# An antibody Fv against ribosomal protein uL22

The target was large ribosomal subunit protein uL22 from an unclassified Candidatus Omnitrophota bacterium, possibly a single domain of it. All structures and binding effects described here were computed, and only experiments could confirm them.

Target sequence: MFSCAKGRYLRSSPYKIRKVIDLIRGERVDKALAVLEHTNRRAVYYIKKVLNSAVSNARQKEKEIKLEDLYISRIFATDGPRLKRYRARAMGRVAEILRRTTHLYVELERKG

Starting design: VH: QVQLVQSGAEVKKPGSSVKVSCKASGGSSSIITISWVRQAPGQGLEWMGGINLILGTTNYAQKFQGRVTITADESSAYMELSSLRSEDTAVYYCATTDYQYLIPIFLYWGQGTLVTVSS VL: DIQMTQSPSTLSASVGDRVTITCRASQNIYDYLAWYQQKPGKAPNLLIYKASTLLTGVPSRFSGSGSGTEFTLTISSLQPDDLATYYCQQRFDAPTFGQGTKVEVK

The two are predicted to dock like this:
């Protein structure tokens, strides 16, 4: 392991996050960012934040490391807590809605 | 260094189409994404769309959806704009997207291709 | 689409002046903001990325600041080589540019 990062309490469901991270698992970081740019899903925002954190951590070790020399060696999502939300309904009532959150782990490895 | 060389200037009639090429050369790095940006005379920059060369997928600005088609082969990208109008007169640039700076930026640009649409 | 509004549209200044250009986003774009310089007849060149980070090789008289919805580009002491049009660009979502700011010499 060369670097890692975690994102906790991400405001996207684990299902939505997993659909996107499956596209980039094992890829060079530069290619992964390009894939994320061309993926029209809200989950991309959260995944990019965590991935960029892992790259920043890698650059604390080696300032000028190129993204083509890094690859995503591990990436997975776990369930976070569910958040209660309320929506207005007719006649002054509210409906309870549960929103899922996600914890995301990203690990980068250096090539060669 | 990456170099982007575009096809030459074109004069077109309204209602026709134009296809501008952008050939990448130089450098040892793979180009991953090519975007197209235009600039009407005396006006600002306007992103039209781009192509991901790894996935073959395209992404278009809403304004150009349905009129623009971006394609690529091994060394070149192409932008075709159909149903041309006089307001499509502009310089058309291709640019590479660079990811090393943690936000996508347009780092290397072609020299521009003037497309003039007139009767 | 995220709208980017620059001001002023045109700026006249003398060599040595401090020049400030502002850029406002229609929604929070955090620090996903770049500044480009374009000279007549040439393609744009990147100056600043991530709101405030200078690209290597860009003179230190250029600086950027801001986050969220408000951003500035500053030239601390205007030089003749800085006469150009400047564009901000957001990359939080599909790219959009400000309308540009033309810097002229008095």
């Amino acid at each position: 392991m060369f670097s890692c990062a975690k994102g906790r309490y991400l405001r996207s469901s684990p299902y939505k996050i997993r659909k996107v991270i499956d596209l980039i698992r094992g890829e060079r970081v530069d290619k992964a960012l390009a894939v994320l740019e061309h993926t029209n899903r809200r989950a991309v925002y959260y995944i990019k934040k965590v991935l960029n954190s892992a790259v920043s951590n890698a650059r604390q070790k080696e300032k000028e490391i190129k993204l083509e020399d890094l690859y995503i060696s591990r990436i997975f999502a776990t369930d976070g807590p569910r958040l209660k939300r309320y929506r207005a309904r007719a006649m002054g009532r509210v409906a309870e809605i549960l929103r899922r959150t996600t914890h995301l782990y990203v690990e980068l490895e250096r090539k060669g | 260094q990456v170099q982007l060389v575009q096809s030459g200037a074109e004069v077109k009639k309204p209602g026709s189409s134009v296809k501008v090429s952008c050939k990448a050369s130089g450098g040892s790095s793979s180009i991953i994404t090519i975007s197209w940006v235009r600039q009407a005379p005396g006006q600002g920059l306007e992103w039209m769309g781009g192509i991901n060369l790894i996935l073959g997928t395209t992404n278009y600005a809403q304004k150009f959806q349905g009129r623009v088609t971006i394609t690529a082969d091994e060394s070149s990208a192409y932008m075709e704009l159909s149903s041309l109008r006089s307001e499509d007169t502009a310089v058309y640039y291709c640019a590479t997207t660079d990811y090393q700076y943690l936000i996508p930026i347009f780092l290397y640009w072609g020299q521009g291709t003037l497309v003039t649409v007139s009767s | 689409d995220i709208q980017m509004t620059q001001s002023p549209s045109t700026l006249s200044a003398s060599v040595g002046d401090r020049v400030t250009i502002t850029c406002r986003a229609s929604q929070n774009i955090y620090d996903y903001l770049a500044w480009y310089q374009q000279k007549p007849g040439k393609a744009p060149n990147l100056l600043i990325y991530k709101a405030s980070t200078l690209l290597t090789g860009v003179p230190s008289r250029f600086s950027g600041s801001g986050s969220g919805t408000e951003f500035t580009l500053t030239i601390s002491s205007l030089q003749p080589d800085d006469l150009a049009t400047y564009y901000c660009q957001q990359r939080f979502d599909a790219p959009t540019f400000g309308q540009g700011t033309k810097v002229e010499v008095k």

Residues are numbered sequentially along each chain, without an antibody numbering scheme. The starting Fv lay across a mostly helical surface. Heavy Ile32 in CDR-H1 and heavy Asn52, Ile54 and Leu55 in CDR-H2 covered target Asp30, Lys31, Ala34, Val35 and His38. From CDR-H3, heavy Gln100 hydrogen-bonded to target Arg59, Glu68 and the Leu67 backbone, while heavy Leu102 rested on target Asn52 and Val55. Light Tyr30 and Phe92 met target Tyr45, and light Arg91 formed a salt bridge with target Glu37.

## 1. Heavy 33, 99 and 105 with light 32

The combination of heavy T33F + Y99V + I105P with light Y32E was predicted to bind better than the start. In CDR-H3, Tyr99 had touched target Leu33 and Ala34 and hydrogen-bonded to Glu37. Val99 gave up that bond and settled against target Asp30, Leu33 and Leu67, a plausible fit for a small hydrophobic side chain. Heavy Phe33 and light Glu32 only grazed the target, and heavy Pro105 made no lasting contact. Credit could not be divided, and all four substitutions were carried forward.

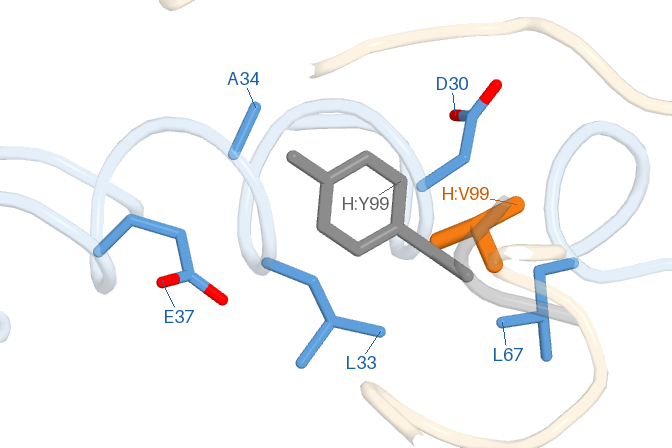
Heavy Y99V beside target Leu33, Glu37 and Leu67, with the old side chain gray, the new one orange and target residues blue. Dashes in these pictures mark polar contacts in a single prediction; the discussion ignores those that don't recur across predictions.

## 2. Heavy 56, 99 and 104 with light 32

Heavy G56N + V99Y + P104Q, together with light E32Y, ranked far worse than the best design so far. The candidate could not be placed reliably on the target. It restored two starting tyrosines, one replacing the valine beside target Leu33 and Leu67, while heavy Gly56 and Pro104 had lacked stable contacts. The cause remained unresolved.

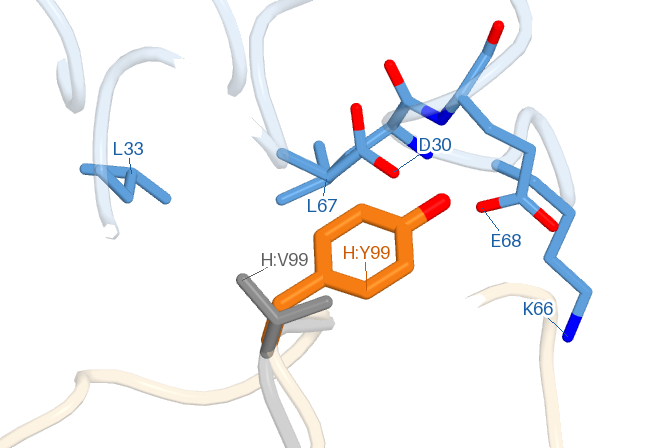
Heavy V99Y, overlaid on the earlier design's pose, near target Asp30, Leu33 and Leu67.

## 3. Heavy 30, 31, 99 and 100

Heavy S30K + I31Y + V99L + Q100S was expected to reduce affinity. The two CDR-H1 positions had no persistent contact before or after, and Leu99 only brushed target Leu33 and Leu67. Ser100 kept the backbone hydrogen bond to target Arg59 but lost glutamine's other bonds and its packing against Lys66 and Leu67. Serine was probably too short to span this polar site, although its effect was not isolated.

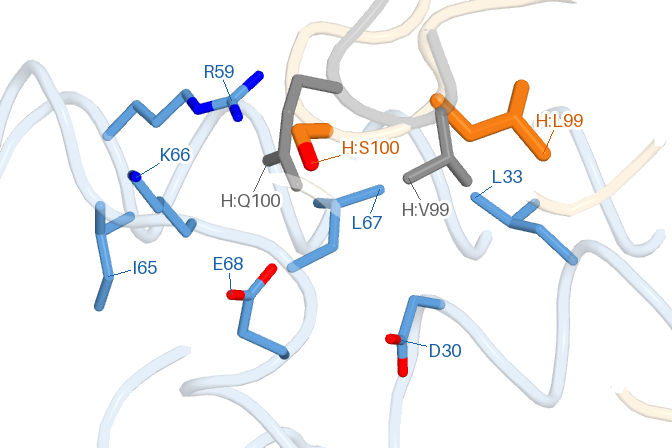
Heavy V99L + Q100S with target Leu33, Arg59, Lys66, Leu67 and Glu68.

## 4. Heavy 55 with light 92

Pairing heavy L55Y with light F92H gave a much poorer predicted binder. Leu55 had lain against target Val35 and His38, and Phe92, in CDR-L3, against Arg41. Both replacements brought polar groups to packing positions, but with no dependable model of the complex, neither could be singled out.

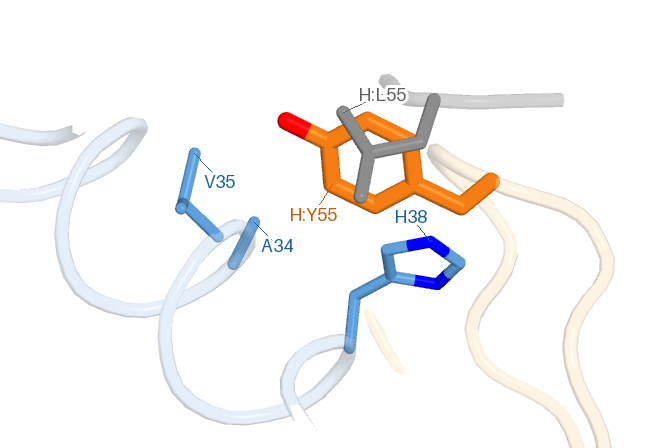
Heavy L55Y near target Ala34, Val35 and His38.

## 5. Heavy 52 and 55

Heavy N52Y + L55W was predicted to be very harmful, and the binding mode became uncertain. Heavy Asn52 had hydrogen-bonded to target His38 and the Ala34 backbone, with Leu55 packed alongside. Two large rings may have crowded CDR-H2 against the helix while removing the amide that made those bonds.

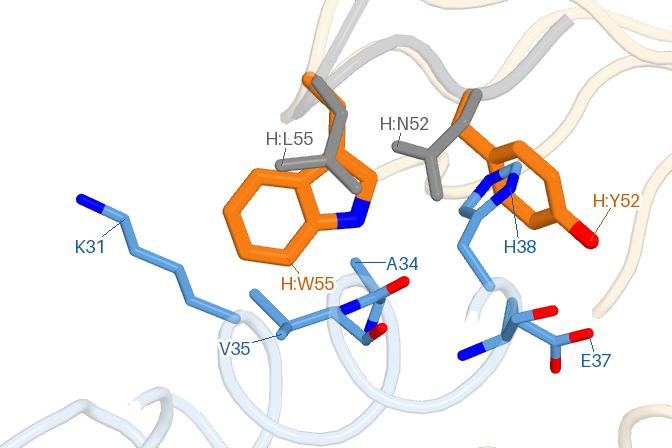
Heavy N52Y + L55W, overlaid on the earlier design's pose, beside target Ala34, Val35 and His38.

## 6. Heavy 101

Heavy Y101L was expected to enhance affinity greatly. Tyr101 had made no sustained contact, and Leu101 just skimmed target Arg59, so direct contacts did not explain the gain. The smaller side chain may have helped CDR-H3 present its neighbors, Gln100 and Leu102. This candidate became the best design so far.

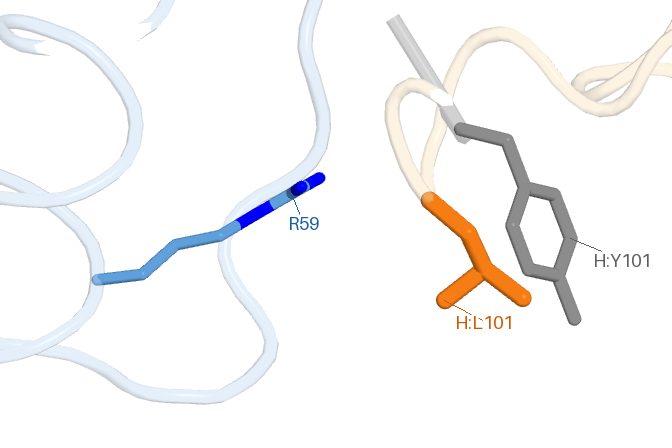
Heavy Y101L near target Arg59.

## 7. Heavy 33 and 101 with light 32 and 91

With heavy F33A + L101F and light E32Y + R91G, the Fv was predicted to bind far worse. In the best design so far, heavy Phe33 packed against target Ala34 and Glu37, light Glu32 leaned on Tyr45, and light Arg91 lightly touched Glu37 and Arg41. The candidate removed most of two side chains near target Glu37 and returned a ring to heavy position 101. No trustworthy pose emerged to show which mattered.

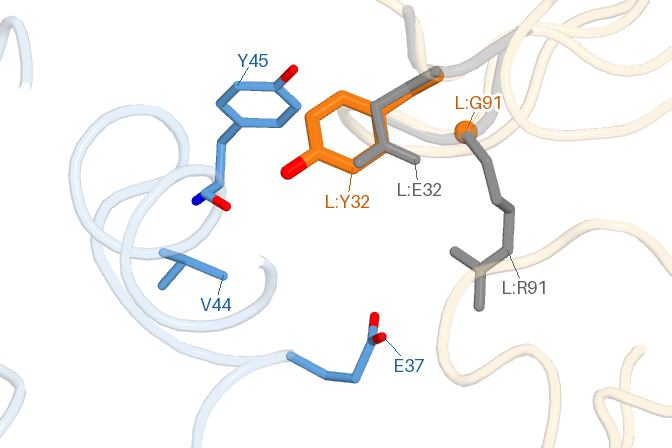
Light E32Y + R91G, overlaid on the earlier design's pose, with target Glu37, Val44 and Tyr45.

## 8. Heavy 55

On its own, heavy L55F ranked worse. Phenylalanine kept leucine's contacts with target Ala34 and Val35 and added His38, while heavy Ile32 lost touch with target Asp30. The contacts offered no clear explanation, though a rigid ring may fit this helix less comfortably than leucine.

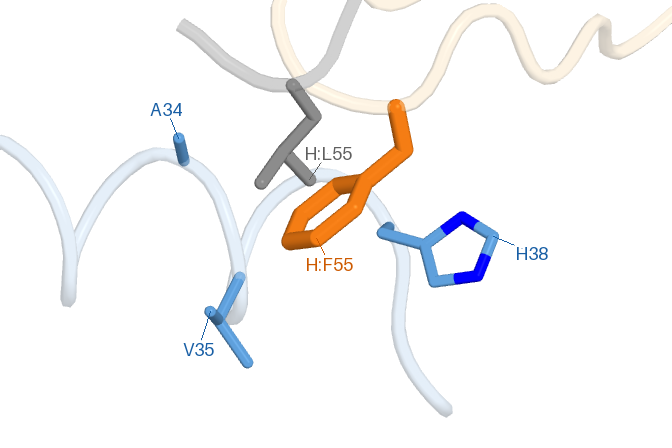
Heavy L55F with target Ala34, Val35 and His38.

## 9. Heavy 102

Heavy L102P produced a far poorer predicted binder, whose position on the target was unclear. Leu102 had packed against target Asn52 and Val55. Proline has less reach, restricts the backbone and lacks an amide hydrogen, so it could have disturbed both that packing and the shape of CDR-H3.

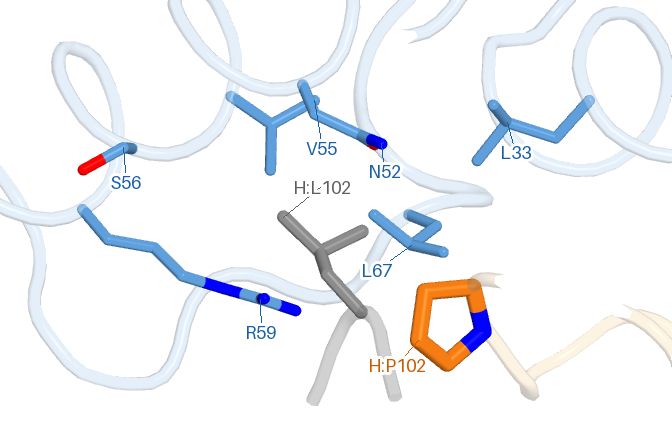
Heavy L102P near target Asn52, Val55 and Arg59.

## 10. Heavy 55

Heavy L55W was predicted to be harmful. Tryptophan touched the same target residues as leucine, Ala34 and Val35, so its bulk reached nothing new. Elsewhere, light Arg91 came close to the similarly charged target Lys48. Together with the phenylalanine result, this suggested that an aliphatic side chain suited the position better than a ring.

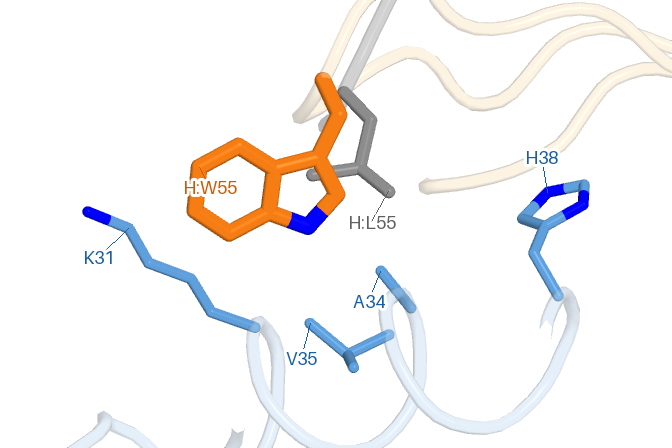
Heavy L55W beside target Lys31, Ala34, Val35 and His38.

## 11. Heavy 99 with light 92

The candidate carrying heavy V99F and light F92I was predicted to bind worse. Phe99 exchanged valine's contact with target Leu67 for Leu33 and Glu37. Ile92 shifted to target Arg42 and Tyr45, losing the packing and backbone hydrogen bond at Arg41. Either loss may have outweighed the new hydrogen bonds from light Gln27 and Asn28 to target Arg42.

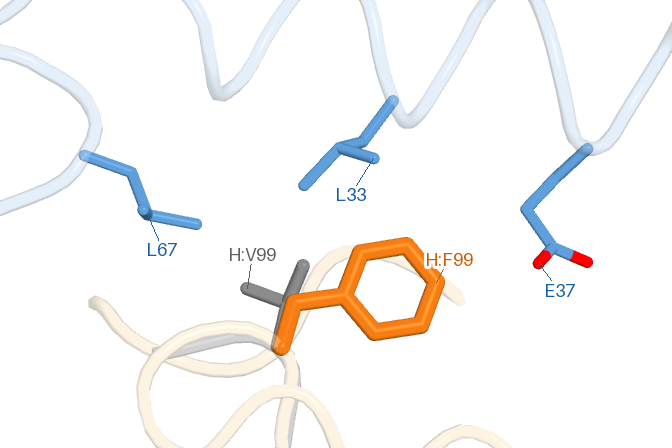
Heavy V99F with target Leu33, Glu37 and Leu67.

## 12. Light 92

Light F92W left predicted affinity about the same. Tryptophan preserved both interactions with target Arg41 and extended to Arg42 and Tyr45. The site apparently had room for a larger ring but did not reward it, and Phe92 was retained.

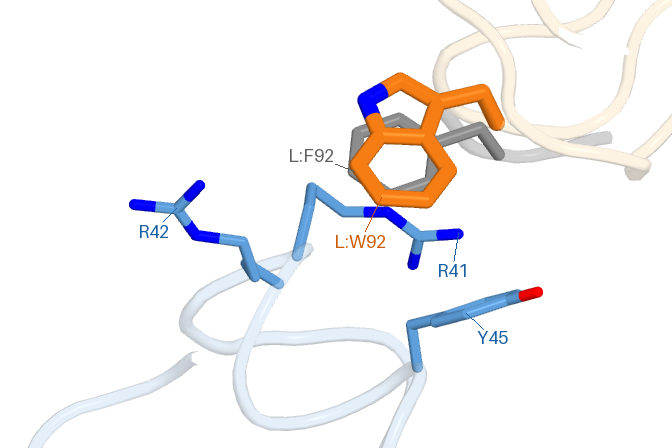
Light F92W with target Arg41, Arg42 and Tyr45.

## 13. Light 91

Light R91L was predicted to be harmless, though no improvement. Arg91 had been in only marginal contact with target Glu37 and Arg41, and leucine made no stable contact. The charge therefore seemed dispensable in this design, despite the starting salt bridge. The substitution was not kept.

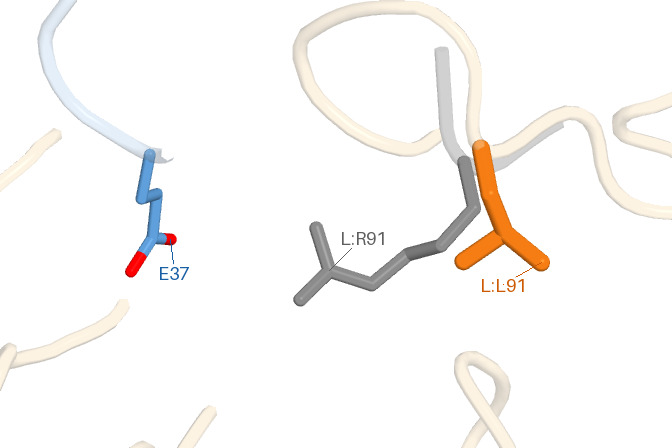
Light R91L near target Glu37.

## 14. Heavy 29 and 102 with light 30 and 32

Heavy S29Y + L102H combined with light Y30L + E32Y ranked much worse and yielded no reliable arrangement. Heavy Ser29 had only grazed target Glu68, but the other changes involved established contacts. A polar ring replaced the leucine against target Val55, and both CDR-L1 substitutions altered partners of target Tyr45. Disruption at either patch could have been responsible.

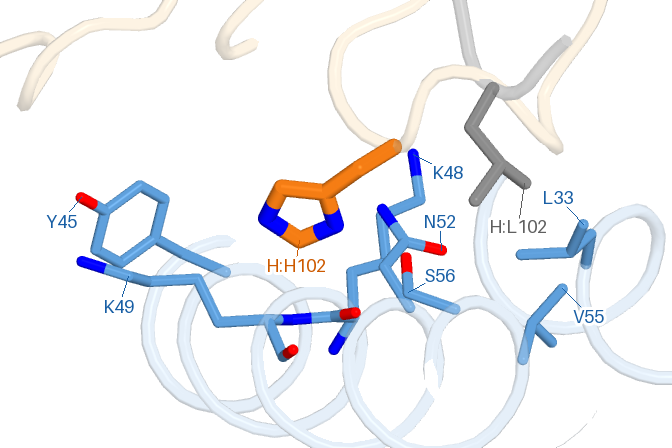
Heavy L102H, overlaid on the earlier design's pose, near target Lys48, Asn52 and Val55.

## 15. Heavy 104 with light 30

Heavy P104Q with light Y30F was a better predicted binder. Light Tyr30 had packed against target Tyr45, whereas Phe30 also engaged Arg42 and Tyr46, perhaps because the ring sat more snugly without its hydroxyl. Heavy Gln104 brushed target Glu37 and Lys48, where proline had made no lasting contact. Their contributions were not separated, and both were carried forward.

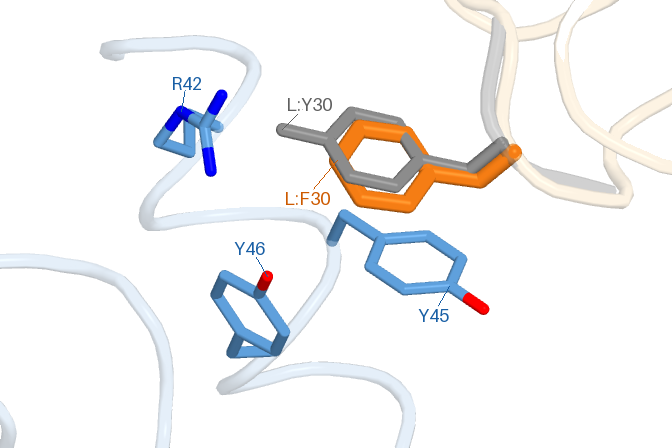
Light Y30F with target Arg42, Tyr45 and Tyr46.

## 16. Heavy 33 and 100 with light 30 and 32

Heavy F33M + Q100N alongside light F30D + E32D was expected to reduce affinity sharply. Heavy Met33 scarcely reached target Glu37, and Asn100, like serine earlier, kept only the backbone bond to target Arg59. Light Asp30 still touched target Tyr45 and hydrogen-bonded to Tyr46, but lost the ring's packing against Arg42 and Tyr46. Light Asp32 stayed on Tyr45. The losses probably accumulated.

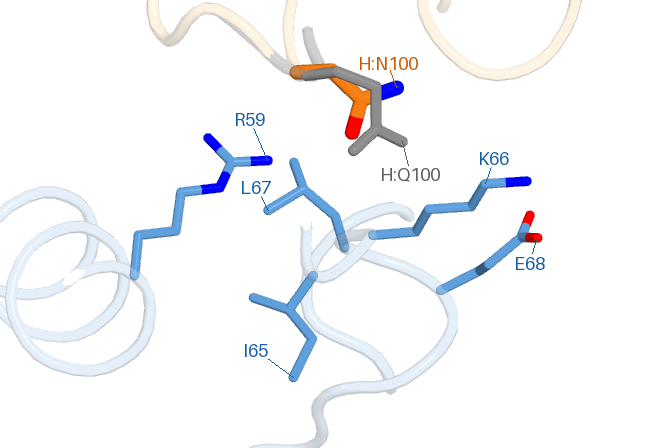
Heavy Q100N with target Arg59, Lys66, Leu67 and Glu68.

## The resulting design

Candidate 15 was the best overall, with a confidently modelled interface and far better predicted binding than the start. It carried heavy T33F + Y99V + Y101L + P104Q + I105P and light Y30F + Y32E.

Final design: VH: QVQLVQSGAEVKKPGSSVKVSCKASGGSSSIIFISWVRQAPGQGLEWMGGINLILGTTNYAQKFQGRVTITADESSAYMELSSLRSEDTAVYYCATTDVQLLIQPFLYWGQGTLVTVSS VL: DIQMTQSPSTLSASVGDRVTITCRASQNIFDELAWYQQKPGKAPNLLIYKASTLLTGVPSRFSGSGSGTEFTLTISSLQPDDLATYYCQQRFDAPTFGQGTKVEVK

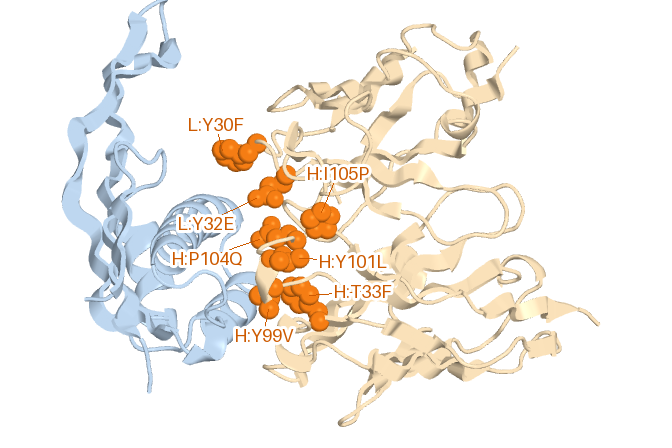
The whole final complex, with the target pale blue, the binder pale orange and side chains that differ from the start as orange spheres.

## What the target wants from a binder

In CDR-H3, the predictions favored a compact valine at heavy 99 against target Leu33 and Leu67, and glutamine at heavy 100, long enough to link Arg59, Glu68 and the Leu67 backbone. They also favored leucine at heavy 102 against target Asn52 and Val55. The clearest single gain came from leucine at heavy 101, apparently indirectly.

Along the helix bearing target Ala34 and His38, the preferred designs kept a hydrogen-bonding asparagine at heavy 52, leucine at heavy 55 and phenylalanine at heavy 33. The patch of target Arg41, Arg42, Tyr45 and Tyr46 appeared to suit aromatic rings at light 30 and 92, while light 91 tolerated losing its charge.

Single substitutions argued against rings at heavy 55 and proline at heavy 102. Combined substitutions argued, less certainly, against larger residues at heavy 99, shorter ones at heavy 100 and a return to tyrosine at light 32. Additional contacts alone did not reliably improve predicted binding.